The binder covered a stretch of strands and loops on a DUF5666 domain-containing protein from Verrucomicrobiota, where a hydrophobic patch lay beside a more polar, charged surface. All structures here were modelled, and each verdict on binding is a prediction from those models, not a measurement.

Target: MNLIYGEIVEVEVEDGMRFGNVTVSGAMKKVSLDLVQDVKKGDKVLLCDGVAIAKSNDSQITNFGNHVLGDSR

Starting antibody Fv: VH: QVQLVQSGSELKKPGASVKVSCKASEYISKKSVINWVKQAPGQGFEWMGWIHIGIGVRTYAQGFTGRFVFSLDTSVSTAYLQISSLKAEDTATYYCANGRNLINYYWGQGTTVTVSS VL: DVVMTQTPPSLPVNPGEPASISCRSSQSLLDSYGETYLHWYLQKPGQSPQLLIYKVSNRFSGVPDRFSGSGSGTDFTLKISWVEAEDVGVYFCSQSYGSPITFGGGTKLEIK

Numbering runs sequentially along each chain. Binder residues carry VH or VL, and unlabelled residues belong to the target. Each trial was compared with the parent, meaning the best design up to that point.

Trial 1 was VH V57->T, in CDR-H2, where the valine packed against L35 and I53. The predicted effect was weaker binding, and the model could not place the variant reliably. Threonine has nearly the shape of valine, so the trouble was probably a hydroxyl pressed into a hydrophobic patch.

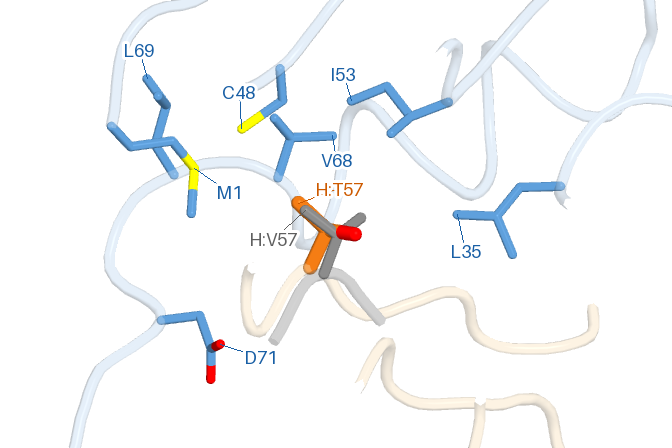
VH V57->T near L35 and I53, with the old side chain gray, the new one orange and target residues blue. In every panel, a dashed line is a polar contact in that particular model; a bond that most other predictions lack is treated as absent in the text.

Trial 2 made VH R100->I in CDR-H3, whose arginine lay against M17. Predicted binding stayed about level, so the parent was kept. Isoleucine still covered M17, and VH N101 gained packing on G16 and R18. A nonpolar surface apparently served as well as the arginine.

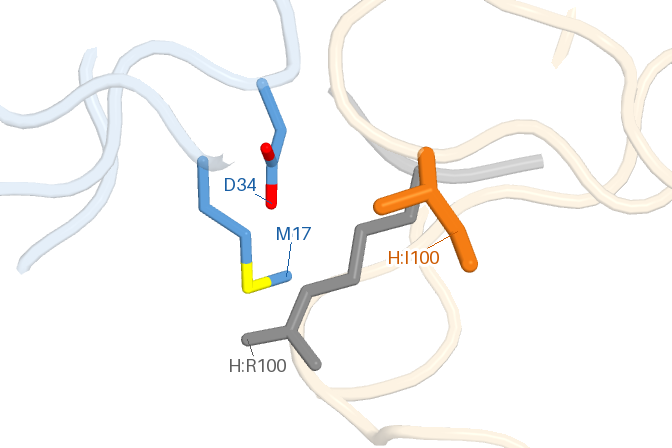
VH R100->I with M17 and D34.

Trial 3 revisited the residues touching L35, I53 and M17 with VH V57->L + VH R100->K. The modelled result was a loss of binding, with no dependable pose. Leucine may have fitted the valine's space poorly, but the two edits could not be separated.

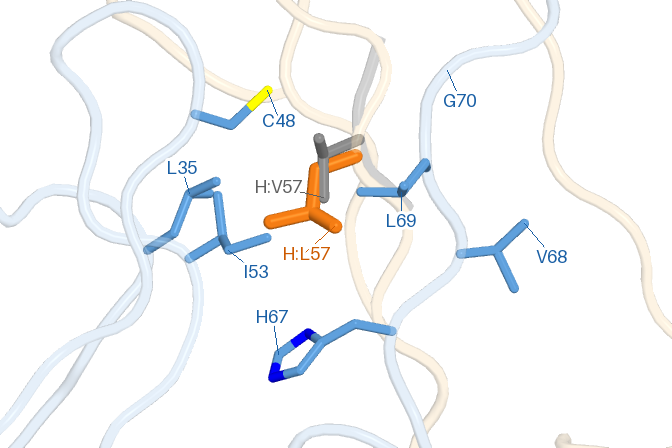
VH V57->L, laid onto the parent's pose, near L35, C48 and I53.

Trial 4 combined VH L102->G + VL I101->S. The leucine rested on Q37, which the CDR-L3 isoleucine only grazed. Binding was predicted to weaken, and no convincing complex emerged. Shrinking both side chains may have left Q37 unsupported, and glycine could also have loosened CDR-H3.

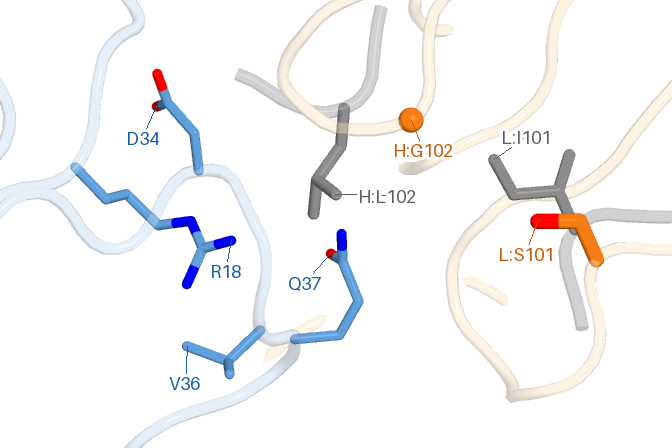
VH L102->G + VL I101->S around D34, V36 and Q37.

Trial 5 tried VH V33->F, at a CDR-H1 valine that just brushed L35. Computed binding dropped sharply, and the pose was uncertain. With VH W50 and VH H52 already against L35, there was probably no room for another ring.

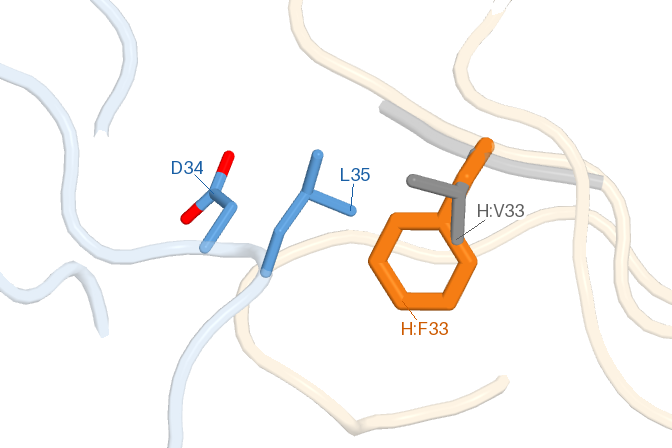
VH V33->F beside D34 and L35.

Trial 6 was VH L102->H, replacing the leucine on Q37. The model predicted an improvement in binding, and this became the parent. Histidine packed on D34 and Q37 and hydrogen-bonded to the backbone of L33, D34 and V36. VH R100 also gained a salt bridge to D34, though VH N101 lost its bond to G16. The polar ring likely satisfied backbone groups that leucine could only cover.

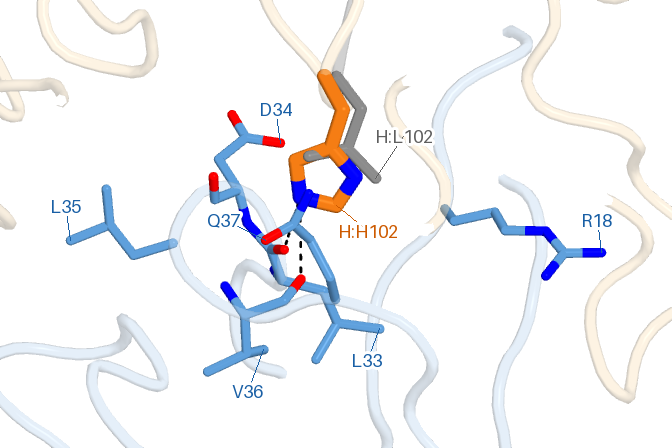
VH L102->H with L33, D34, V36 and Q37.

Trial 7 made VL Y33->W in CDR-L1. The tyrosine packed on V11 and R18 and had hydrogen bonds with R18 and the K41 backbone. The expected effect was stronger binding, and the edit was carried forward. Tryptophan spread across I8, E10, V11, K40 and K41 and bonded to the V39 backbone. Its larger ring probably buried more of this surface, including the nonpolar stems of the lysines.

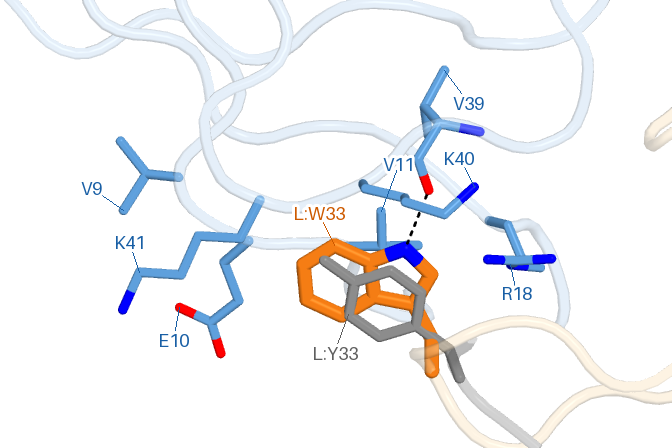
VL Y33->W among E10, V11, R18, V39, K40 and K41.

Trial 8 tried VL I101->Y, at the isoleucine on the fringe of Q37. Predicted binding dropped. Tyrosine made no more contact than isoleucine had, while VH W50 lost Q37, VH H102 lost its bond to D34, and VL D31 came close to the like-charged D38. The extra bulk seemed to disturb its neighbours for no return.

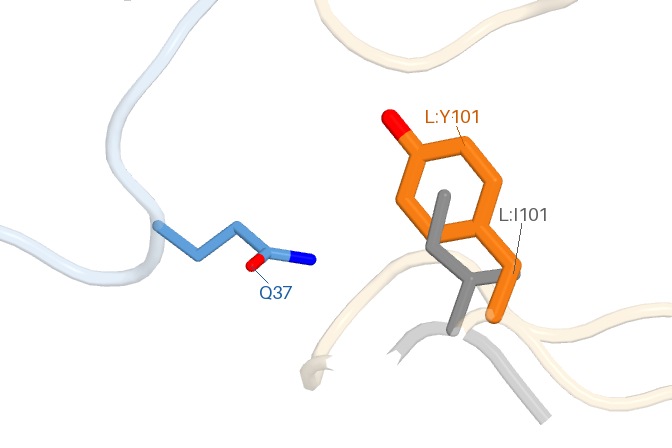
VL I101->Y next to Q37.

Trial 9 was VH T59->L, at a CDR-H2 threonine with no consistent target contact. The computed result was a large loss of binding. Leucine reached N63 and F64, but VH W50 came off Q37, VH H52 off V51 and VH V57 off L35. The new contacts apparently came at the expense of more valuable packing.

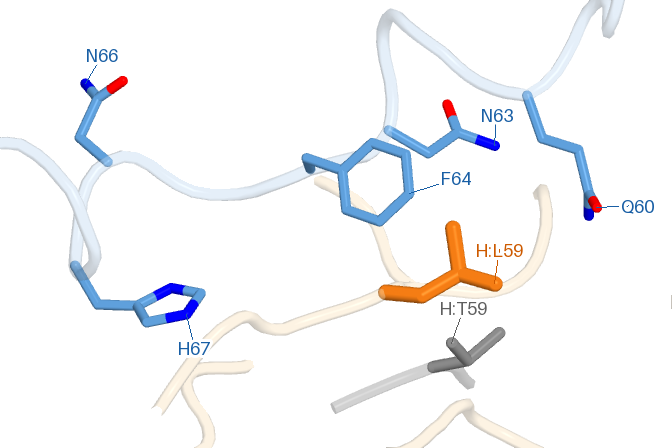
VH T59->L near N63, F64 and H67.

Trial 10 paired VH R100->Y + VL Y97->H. The arginine touched M17 and formed a salt bridge with D34, while the CDR-L3 tyrosine packed against D38 and hydrogen-bonded to it. Binding was predicted to strengthen, and the pair entered the parent. VH Y100 kept M17 without the salt bridge, and VL H97 preserved the contacts with D38. Aromatic rings often pack well on methionine, but the contacts did not explain the gain, and neither edit was tested alone.

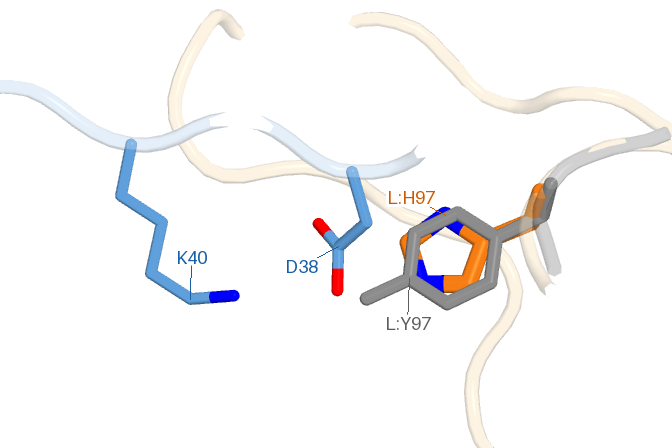
VL Y97->H with D38 and K40.

Trial 11 made VH H102->S, at the histidine bonded to the backbone of L33, D34 and V36. Modelled binding fell steeply. Serine hardly reached D34 or Q37, and the binder shifted, losing the VH R58 backbone bond to V68 and the VL D31 salt bridge to R18. Polarity alone seemed insufficient without the ring's reach and bulk.

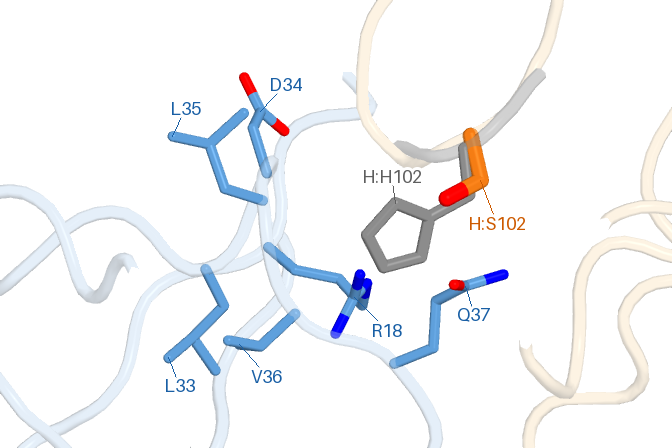
VH H102->S with L33, D34, V36 and Q37.

Trial 12 tried VH G56->E, at a CDR-H2 glycine in slight contact with V68. The prediction was essentially no change in binding, and the parent stayed. Glutamate found no lasting partner, VH V57 picked up F64, and the bond from VH R58 to V68 disappeared. The new side chain probably faced solvent.

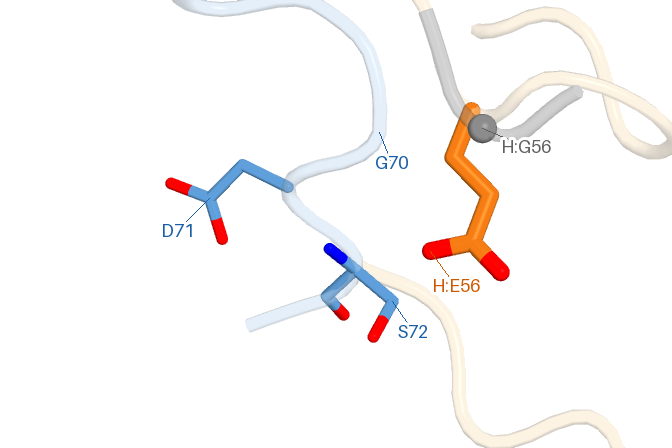
VH G56->E near G70, D71 and S72.

Trial 13 was VH N101->Y. This asparagine packed on M17 and R18, bonded to the backbone of G16 and R18, and used its own backbone to bond to D34. The predicted effect was much weaker binding, with no trustworthy pose. A large ring probably could neither fit the space nor reproduce the small amide's hydrogen bonds.

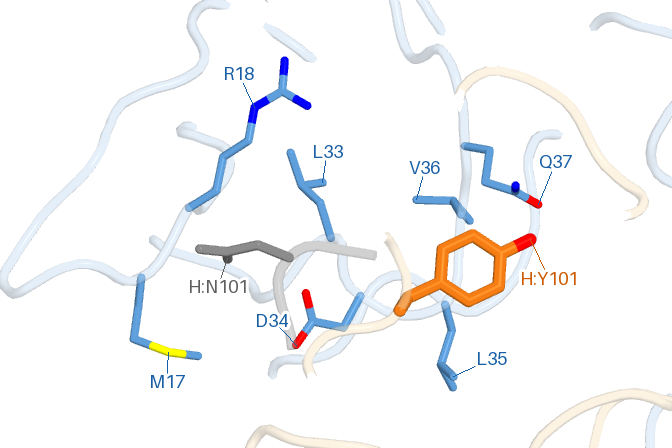
VH N101->Y, laid onto the parent's pose, near M17, R18 and D34.

Trial 14 made VL G98->S in CDR-L3, where the glycine backbone hydrogen-bonded to Q37. Expected binding held roughly level, and the edit was not kept. Serine made the same bond, which suggested that the main chain did the work and a small side chain was tolerated.

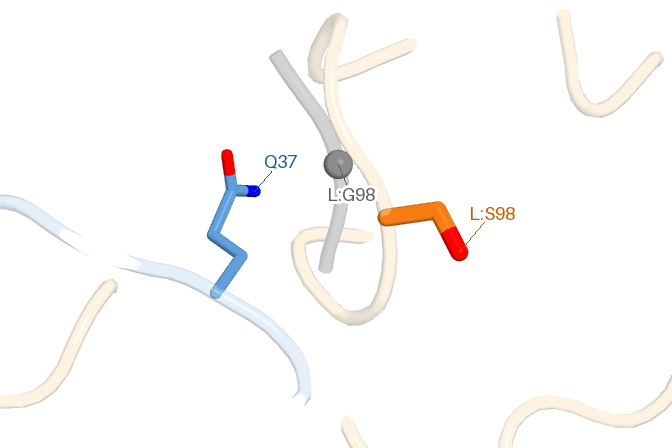
VL G98->S beside Q37.

Trial 15 combined VH N101->P + VL S99->A. The asparagine tied together G16, M17, R18 and D34, while the serine by then only skimmed Q37. The model predicted a large loss of binding. In a shifted pose, proline merely packed on D34, the alanine backbone bonded to Q37, and VH H102 lost its bond to L33. Proline cannot donate hydrogen bonds and was the likelier cause, given trial 13, although it was not isolated.

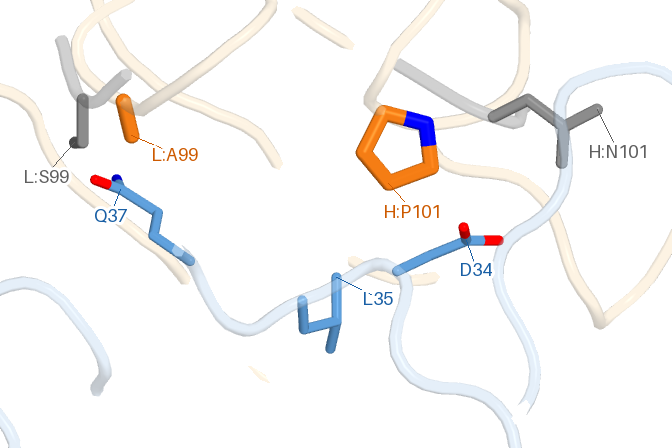
VH N101->P + VL S99->A near D34, L35 and Q37, with the old binder laid onto the new pose.

Trial 16 tried VL W33->S, at the tryptophan spanning I8, E10, V11, K40 and K41. Binding was predicted to become far weaker. Serine managed only a glancing contact with R18. VL S32 took up K40 and the V39 backbone, but that apparently could not replace the broad ring.

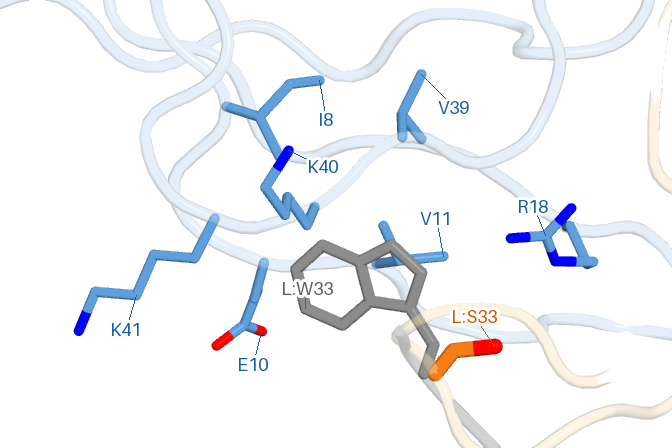
VL W33->S among I8, E10, V11, R18, K40 and K41.

The best design was the parent from trial 10, carrying VH R100->Y + VH L102->H + VL Y33->W + VL Y97->H. It had a confidently modelled interface and was predicted to bind far better than the start.

Final design: VH: QVQLVQSGSELKKPGASVKVSCKASEYISKKSVINWVKQAPGQGFEWMGWIHIGIGVRTYAQGFTGRFVFSLDTSVSTAYLQISSLKAEDTATYYCANGYNHINYYWGQGTTVTVSS VL: DVVMTQTPPSLPVNPGEPASISCRSSQSLLDSWGETYLHWYLQKPGQSPQLLIYKVSNRFSGVPDRFSGSGSGTDFTLKISWVEAEDVGVYFCSQSHGSPITFGGGTKLEIK

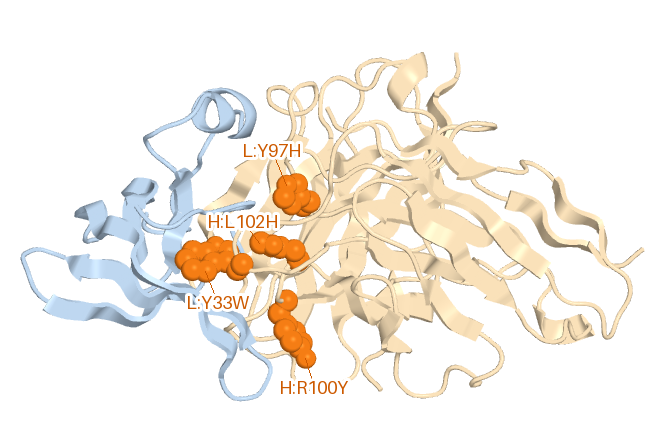
The whole final complex, with the target pale blue, the binder pale orange and the side chains that differ from the start as orange spheres.

For this target, the predictions favored polar side chains of the right size against exposed backbone: histidine at VH 102 for L33, D34 and V36, and asparagine at VH 101 for G16 and R18. They also favored a broad aromatic at VL 33, where tryptophan did better than tyrosine and far better than serine. The patch around L35, V51 and I53 suited the existing packing from VH W50, VH H52, VH I55 and VH V57, while the CDR-L3 backbone held Q37. Tyrosine at VH 100 over M17 and histidine at VL 97 against D38 were favored as a pair.

VH 56 and VL 98 tolerated the edits tried without gaining from them. The predictions argued against a hydroxyl at VH 57, against shrinking VH 102 or VL 33, and against extra bulk at VH 33, VH 59, VH 101 or VL 101, especially where it displaced the packing around L35 and Q37.